# Swapping side chains on a nanobody against a thioredoxin

The target is thiol reductase thioredoxin from Oceanospirillaceae.

Target sequence: MDNTDIRLSSNGHSYPQPLAVAWFSARWCAPCKQLAPIIDRIKSAYQDRLHIEKIDVDDQPELAAEFGVRAVPTLVLISRKKVLSFTVGATPYSELSQWIDRYLDESGN

Starting nanobody, numbered sequentially rather than by an antibody scheme: EVQLVESGGGVVQPGGSLRLSCVASRIDVRLASMAWYRQTPGNQRDWLATIGILGGTKYADSVKGRFTVSRDNAKNTVYLQMNSLRPEDTALYYCRDKFNDYWGQGTLVTVSS

Here is the predicted structure of the unmutated complex.
Amino acid sequence: MDNTDIRLSSNGHSYPQPLAVAWFSARWCAPCKQLAPIIDRIKSAYQDRLHIEKIDVDDQPELAAEFGVRAVPTLVLISRKKVLSFTVGATPYSELSQWIDRYLDESGN
Amino acid sequence: EVQLVESGGGVVQPGGSLRLSCVASRIDVRLASMAWYRQTPGNQRDWLATIGILGGTKYADSVKGRFTVSRDNAKNTVYLQMNSLRPEDTALYYCRDKFNDYWGQGTLVTVSS
Repeated sequence: MDNTDIRLSSNGHSYPQPLAVAWFSARWCAPCKQLAPIIDRIKSAYQDRLHIEKIDVDDQPELAAEFGVRAVPTLVLISRKKVLSFTVGATPYSELSQWIDRYLDESGN
Repeated sequence: EVQLVESGGGVVQPGGSLRLSCVASRIDVRLASMAWYRQTPGNQRDWLATIGILGGTKYADSVKGRFTVSRDNAKNTVYLQMNSLRPEDTALYYCRDKFNDYWGQGTLVTVSS
């Protein structure tokens, strides 16, 4: 299958935003729980400029394997078919916001 | 403008080993999901191994335990170490940037006594 777009869900739905964060997480992961309220703030701040997809590595093991996930939480910043950057571990809001802003102008959202 | 150049193919005897290289230009292999495929005449390309952007690897059952994918970020290069080669491993071997769908031109591996 020539379906090479970066998919962030098991059913392959595309998203309308030009910039996305793939959030690899697990239910057994305490730092992932610490990251959740920070992600909620990011969703509010960026709204339609950024798609955020939470990916549970136990629910979607093939997607996690495609990215080669070795640790959670991991955030992967994506523009369409191109990975722009990634970060591992729980990240404070200000660092995460600055990280996204660095690439938001580059993506041309 | 992305270029992937495979090398390291050749003729080896059954049971032998080869190491294939894929040198990338205009992409950063640290931010790519890179894969190896092979193709025999008249057939589709078969997936063999992937090394993801986050470092994890996955293998097709037919090569698991015999082939190892790795990368050298400083050289912007992905490798396929092939051990215990069999005549059925004879094929044209390609590397691919899976997320951006770029392919190399391939390197020929022949396993023959």

Nothing here is measured in a lab: every structure and outcome is a computed prediction.

## 1. Is binding to the target lower or higher after N100Q?

Prediction: higher. In the binder's CDR3 loop, Asn100 only grazes target Lys81 and Lys82, whereas glutamine rests against both. It has the same amide group on a chain one carbon longer, so extra reach probably explains the gain. This design becomes the baseline, the best so far.

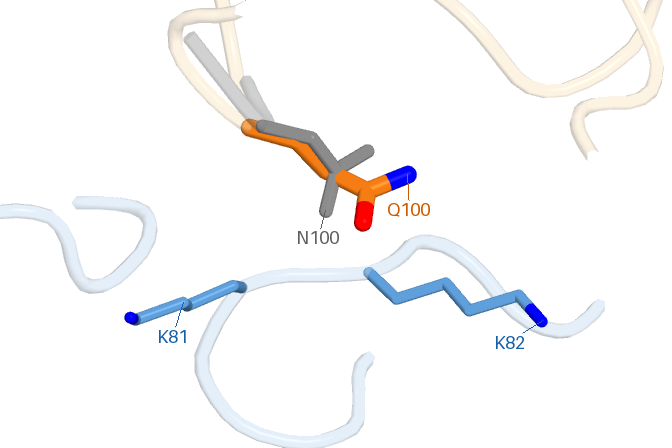
N100Q beside target Lys81 and Lys82, with the old side chain gray, the new one orange and target residues blue. These views use one predicted model apiece and draw its polar contacts as dashes; the text goes by what most predictions agree on, which may be fewer bonds.

## 2. Would G55A/T57I/K58R/K98R hurt how the binder sticks?

Prediction: no, it should help. In the binder's CDR2, Ala55 stays marginal and Ile57 makes no lasting contact, but Arg58 settles against target Ala65, which lysine only brushed. In CDR3, Arg98 keeps the salt bridge to target Glu66.

Binder Ser33 also adds a hydrogen bond to that glutamate, while binder Leu54 and Gln100 lose their packing against target Phe67 and Lys82, respectively. Arginine's broad, charged tip may suit this helix, but no single swap can take the credit. All four carry forward.

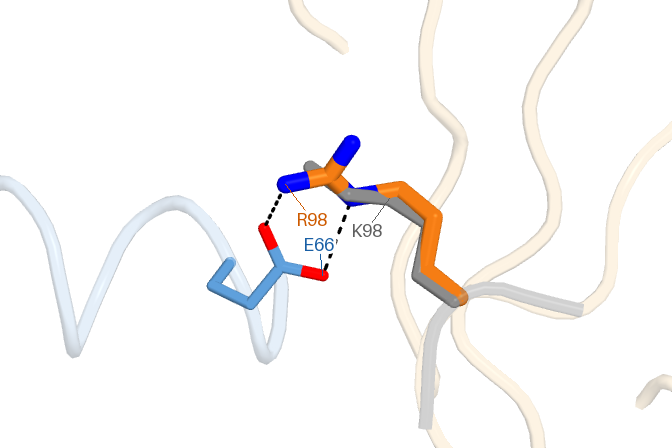
K98R beside target Glu66.

## 3. How would a binder carrying G52I fare against the baseline?

Prediction: likely far worse. Gly52 in CDR2 sits lightly against target Glu66, Phe67 and Gly68. With isoleucine there, the binder cannot be placed reliably. A branched side chain may not fit where the two chains run so close.

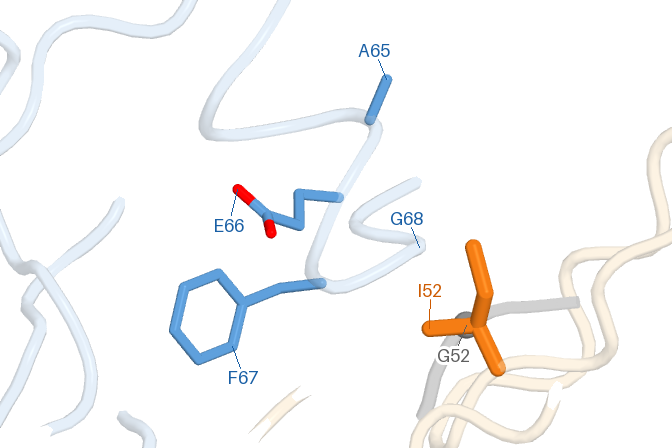
G52I beside target Ala65, Glu66, Phe67 and Gly68.

## 4. Is I53V deleterious to binding?

Prediction: no, it is advantageous. This CDR2 residue keeps its backbone hydrogen bond and packing with target Phe67, but trades target Val76 and Val83 for Phe86. Binder Leu54 now reaches target Phe67 and Val76, and binder Ala55 meets target Arg70, although binder Ser33 loses its added hydrogen bond.

Trimming one carbon seems to let the neighbors settle better against the target. Val53 joins the baseline.

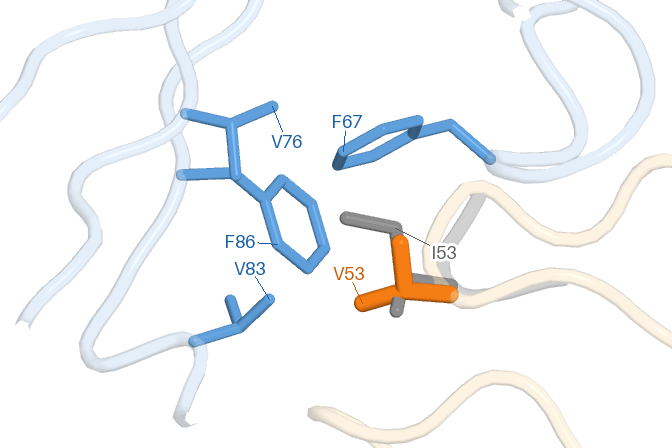
I53V among target Phe67, Val76, Val83 and Phe86.

## 5. Does L54V leave binding lower or higher?

Prediction: much lower. Leu54 in CDR2 nestles among target Phe24, Phe67, Gly68, Val69, Thr74, Val76 and Phe86. Valine keeps the backbone hydrogen bond to target Phe67, but loses the one to Arg70 and packs against only Val69, Thr74 and Phe86. Although hydrophobic, it is probably too short to fill the pocket.

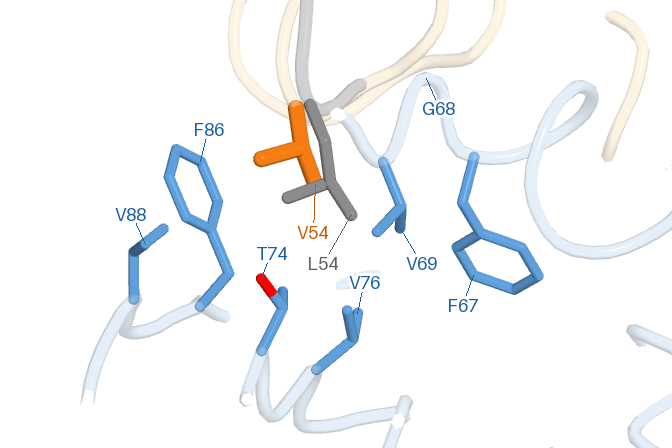
L54V among target Phe67, Val69, Thr74, Val76 and Phe86.

## 6. Would F99K weaken the binder's hold?

Prediction: yes, badly. Phe99 in CDR3 lies against target Ile6, Glu66, Phe67 and Val83, and the lysine design has no dependable binding position. The likely cause is that a flexible, charged chain is a poor substitute for an aromatic ring on this mostly nonpolar patch.

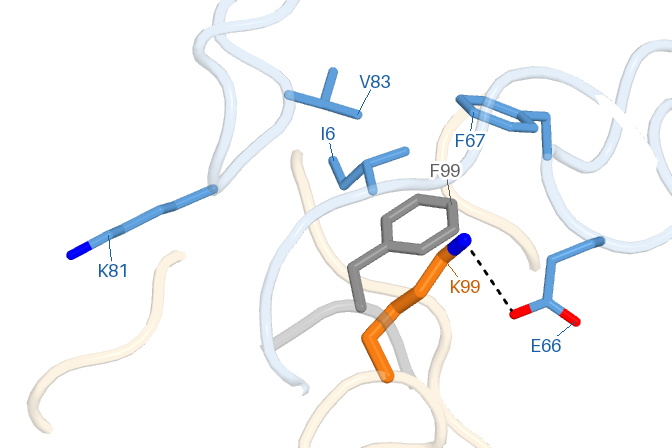
F99K near target Ile6, Glu66, Phe67, Lys81 and Val83.

## 7. With A32E, how would the binder compare with the baseline?

Prediction: likely on par. Neither alanine nor glutamate makes a lasting target contact from this CDR1 position, which may be why the charge is tolerated. Elsewhere, binder Gln100 gains a hydrogen bond to the backbone of target Lys81, while binder Leu31 and Phe99 lose their packing against target Leu84 and Glu66, respectively. The baseline keeps alanine.

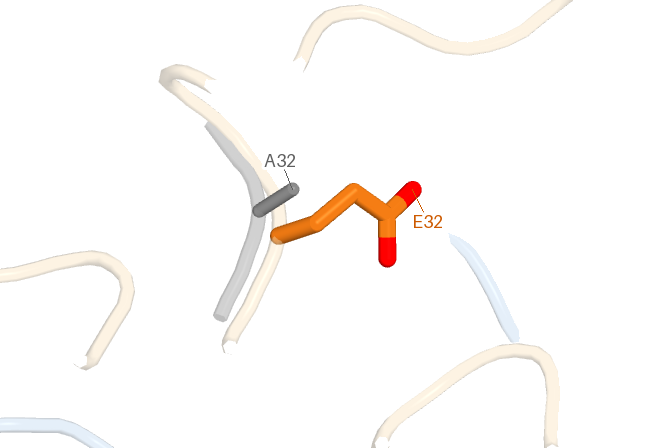
A32E, with no target residue close enough to draw.

## 8. Is V53I/Q100L harmful to binding?

Prediction: yes, very harmful. Binder Ile53 returns to target Val76 and Val83, while binder Leu54 loses target Val76 and binder Ala55 loses its packing against target Arg70. Binder Leu100 still leans on target Lys81, but has no polar tip to offer it.

Undoing design 4 probably explains part of the drop. Its size suggests that leucine also costs something, though Q100L is not tested on this baseline alone.

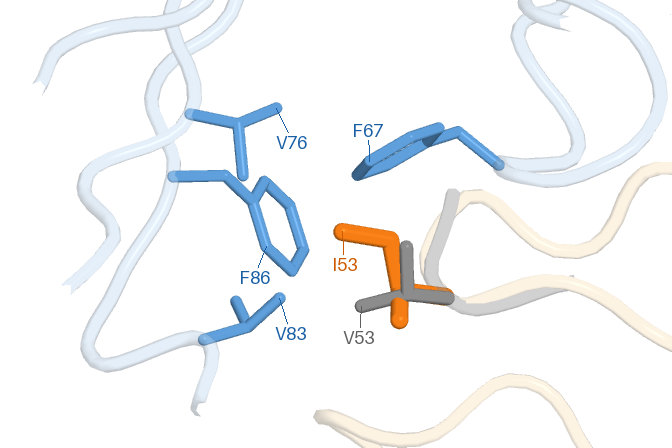
V53I among target Phe67, Val76, Val83 and Phe86.

## 9. Is binding weaker or stronger after G56V?

Prediction: much weaker. Gly56 in CDR2 forms a backbone hydrogen bond with target Gly68. Valine replaces that bond with packing against target Gly68 and Arg70. Binder Val53 and Leu54 both stop packing against target Phe67, and the leucine loses its hydrogen bond to target Arg70. Glycine may allow a loop shape that valine cannot adopt.

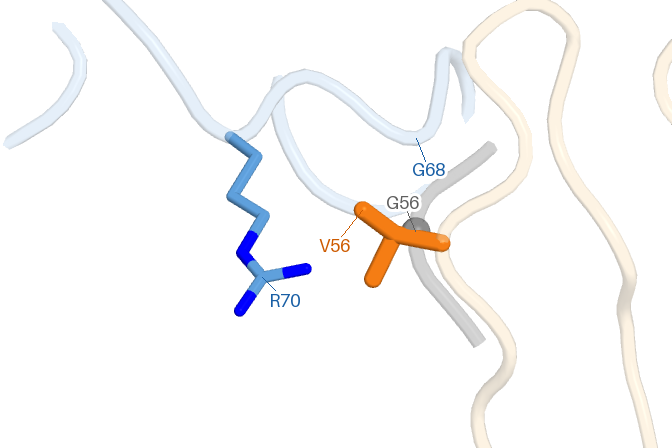
G56V beside target Gly68 and Arg70.

## 10. Would G52Y/F99W hurt the binder's grip?

Prediction: yes, severely. No trustworthy arrangement of the complex emerges. Both swaps add bulk near target Phe67, which binder Gly52 skims and binder Phe99 presses against in the baseline. Crowding is plausible, especially given design 3, but the pair cannot tell us whether tryptophan alone would be tolerated.

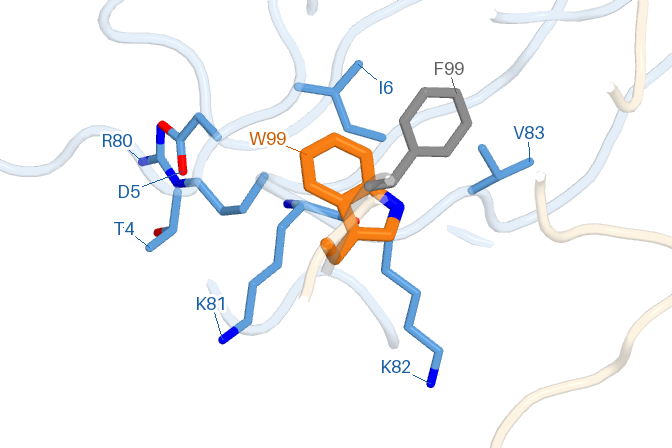
F99W laid onto the earlier design's pose, near target Ile6, Lys81, Lys82 and Val83.

## 11. Were the binder to carry A55G/Y102Q, how would it fare?

Prediction: likely better than the baseline. Restoring Gly55 in CDR2 reduces packing against target Arg70 to a light touch, and Gln102 in CDR3 gives up tyrosine's faint contact with target Lys81. Binder Gln100 gains a hydrogen bond to that lysine's backbone, while binder Phe99 stops packing against target Glu66.

Those last two changes also appear in the neutral design 7, so the contacts do not clearly explain the gain. Both swaps enter the baseline.

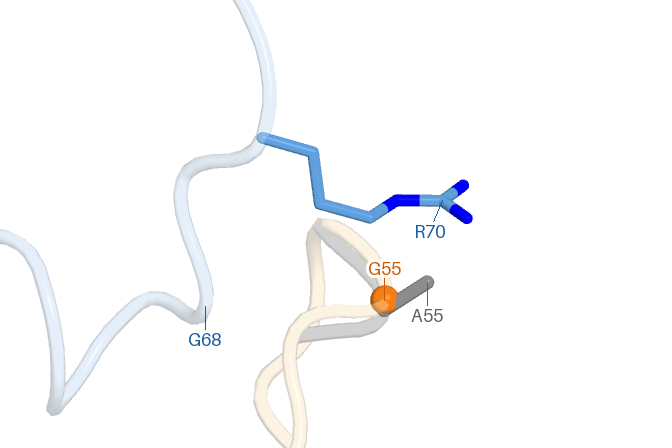
A55G beside target Gly68 and Arg70.

## 12. Is L54P deleterious to target binding?

Prediction: yes, strongly. Of the pocket around binder Leu54, proline retains only target Gly68 and Val69, and the backbone hydrogen bonds to target Phe67 and Arg70 both disappear. Proline has no backbone NH to donate, and its compact ring restricts the chain, so it probably spoils both the bonding and the fit.

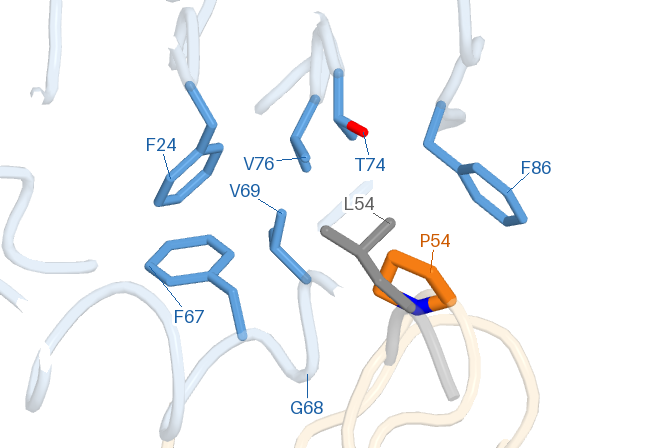
L54P among target Phe24, Phe67, Gly68, Val69, Thr74, Val76 and Phe86.

## 13. Does binding fall or rise with R26K/G56L/R98I/D101W?

Prediction: it falls sharply. The binder no longer finds a convincing position. In the baseline, binder Arg26 only brushes target Lys82, and binder Asp101 grazes target Met1 and Asn3.

The other swaps are likelier suspects: R98I removes the charge that pairs with target Glu66, and G56L replaces the glycine bonded to target Gly68. Their separate effects remain unknown.

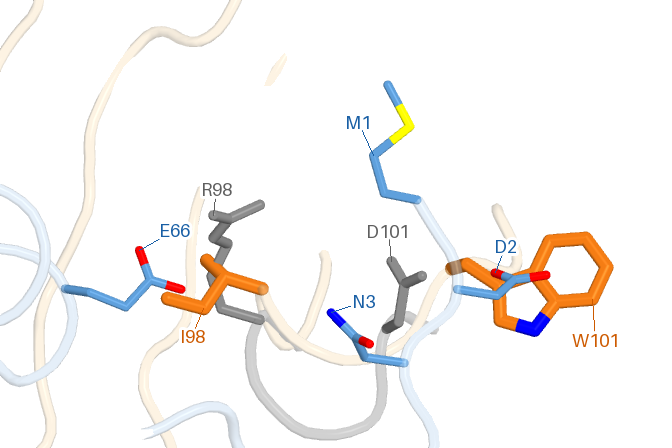
D101W and R98I laid onto the earlier design's pose, near target Met1, Asp2, Asn3 and Glu66.

## 14. Would S33T/V53S/R96N/F99L hurt how the binder sticks?

Prediction: yes, considerably. In CDR1, Thr33 packs against target Glu66 where serine hydrogen-bonded to its backbone. Binder Ser53 keeps its backbone bond to target Phe67, but exchanges packing against target Phe67 and Phe86 for Val83. Binder Leu99 keeps target Phe67 and gains Lys81, but loses Ile6 and Val83. Binder position 96 has no stable contact either way.

Poorer hydrophobic coverage and the lost hydrogen bond may both contribute.

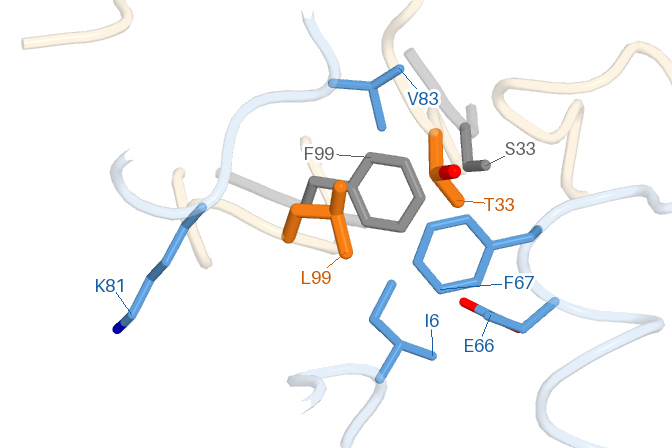
F99L and S33T near target Ile6, Glu66, Phe67, Lys81 and Val83.

## 15. How would G52Y alone fare against the baseline?

Prediction: likely far worse. Tyrosine in CDR2 presses against target Glu66, Phe67 and Gly68, which glycine only skimmed. In exchange, binder Ser33 and Val53 lose their hydrogen bonds to the target backbone, and binder Arg58 comes off target Ala65. The ring appears to act as a wedge, gaining contact at its neighbors' expense.

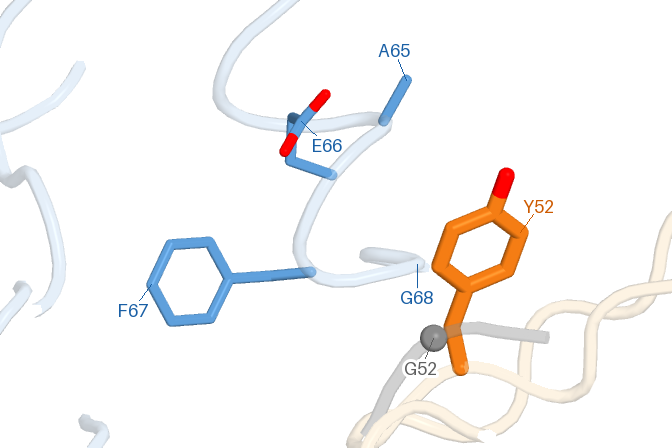
G52Y beside target Ala65, Glu66, Phe67 and Gly68.

## 16. Is L54R detrimental to binding?

Prediction: yes, highly detrimental. Binder Arg54 keeps the backbone hydrogen bond to target Arg70 and bonds to the backbone of target Gly68, but of leucine's packing partners only Phe86 remains. The binder shifts, and its Val53 and Gly56 lose their backbone bonds. New hydrogen bonds from binder Ser33 and Arg98 do not compensate, probably because a long, charged side chain suits this oily pocket so poorly.

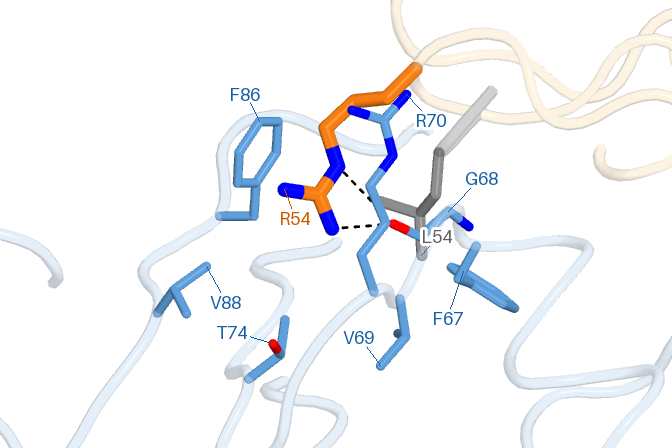
L54R with the old binder laid onto the new pose, near target Phe67, Gly68, Arg70 and Phe86.

## What this target wants from a binder

The best overall is design 11, which differs from the start by I53V/T57I/K58R/K98R/N100Q/Y102Q. It is predicted to bind far better than the starting nanobody, with a confidently modeled interface.

Final sequence: EVQLVESGGGVVQPGGSLRLSCVASRIDVRLASMAWYRQTPGNQRDWLATIGVLGGIRYADSVKGRFTVSRDNAKNTVYLQMNSLRPEDTALYYCRDRFQDQWGQGTLVTVSS

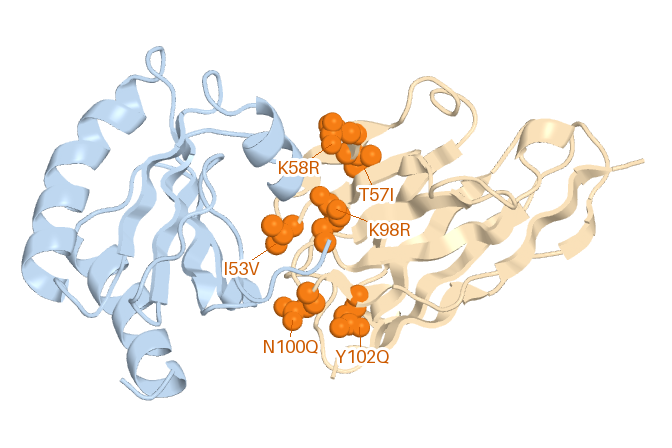
The final complex, with the target pale blue, the binder pale orange and side chains that differ from the start as orange spheres.

The predictions favor a CDR2 that lies backbone to backbone with target Phe67 and Gly68. Binder Leu54 anchors it in a hydrophobic pocket, where valine, proline and arginine all fare much worse. Beside it, valine is preferred to isoleucine at 53, and glycine to the larger residues tried at 52 and 56.

Around that core, the favored binder covers the patch around target Val83 with its nonpolar Leu31 and Phe99. Polar side chains complete the rim: binder Ser33 and the positively charged Arg98 engage target Glu66, binder Arg58 rests on target Ala65, and binder Gln100 reaches target Lys81. Of these rim residues, only glutamine is supported by a swap made alone.

The predictions argue against positive charge at binder positions 54 and 99, bulk at 52 and 56, and new packing that comes at the cost of CDR2's backbone hydrogen bonds.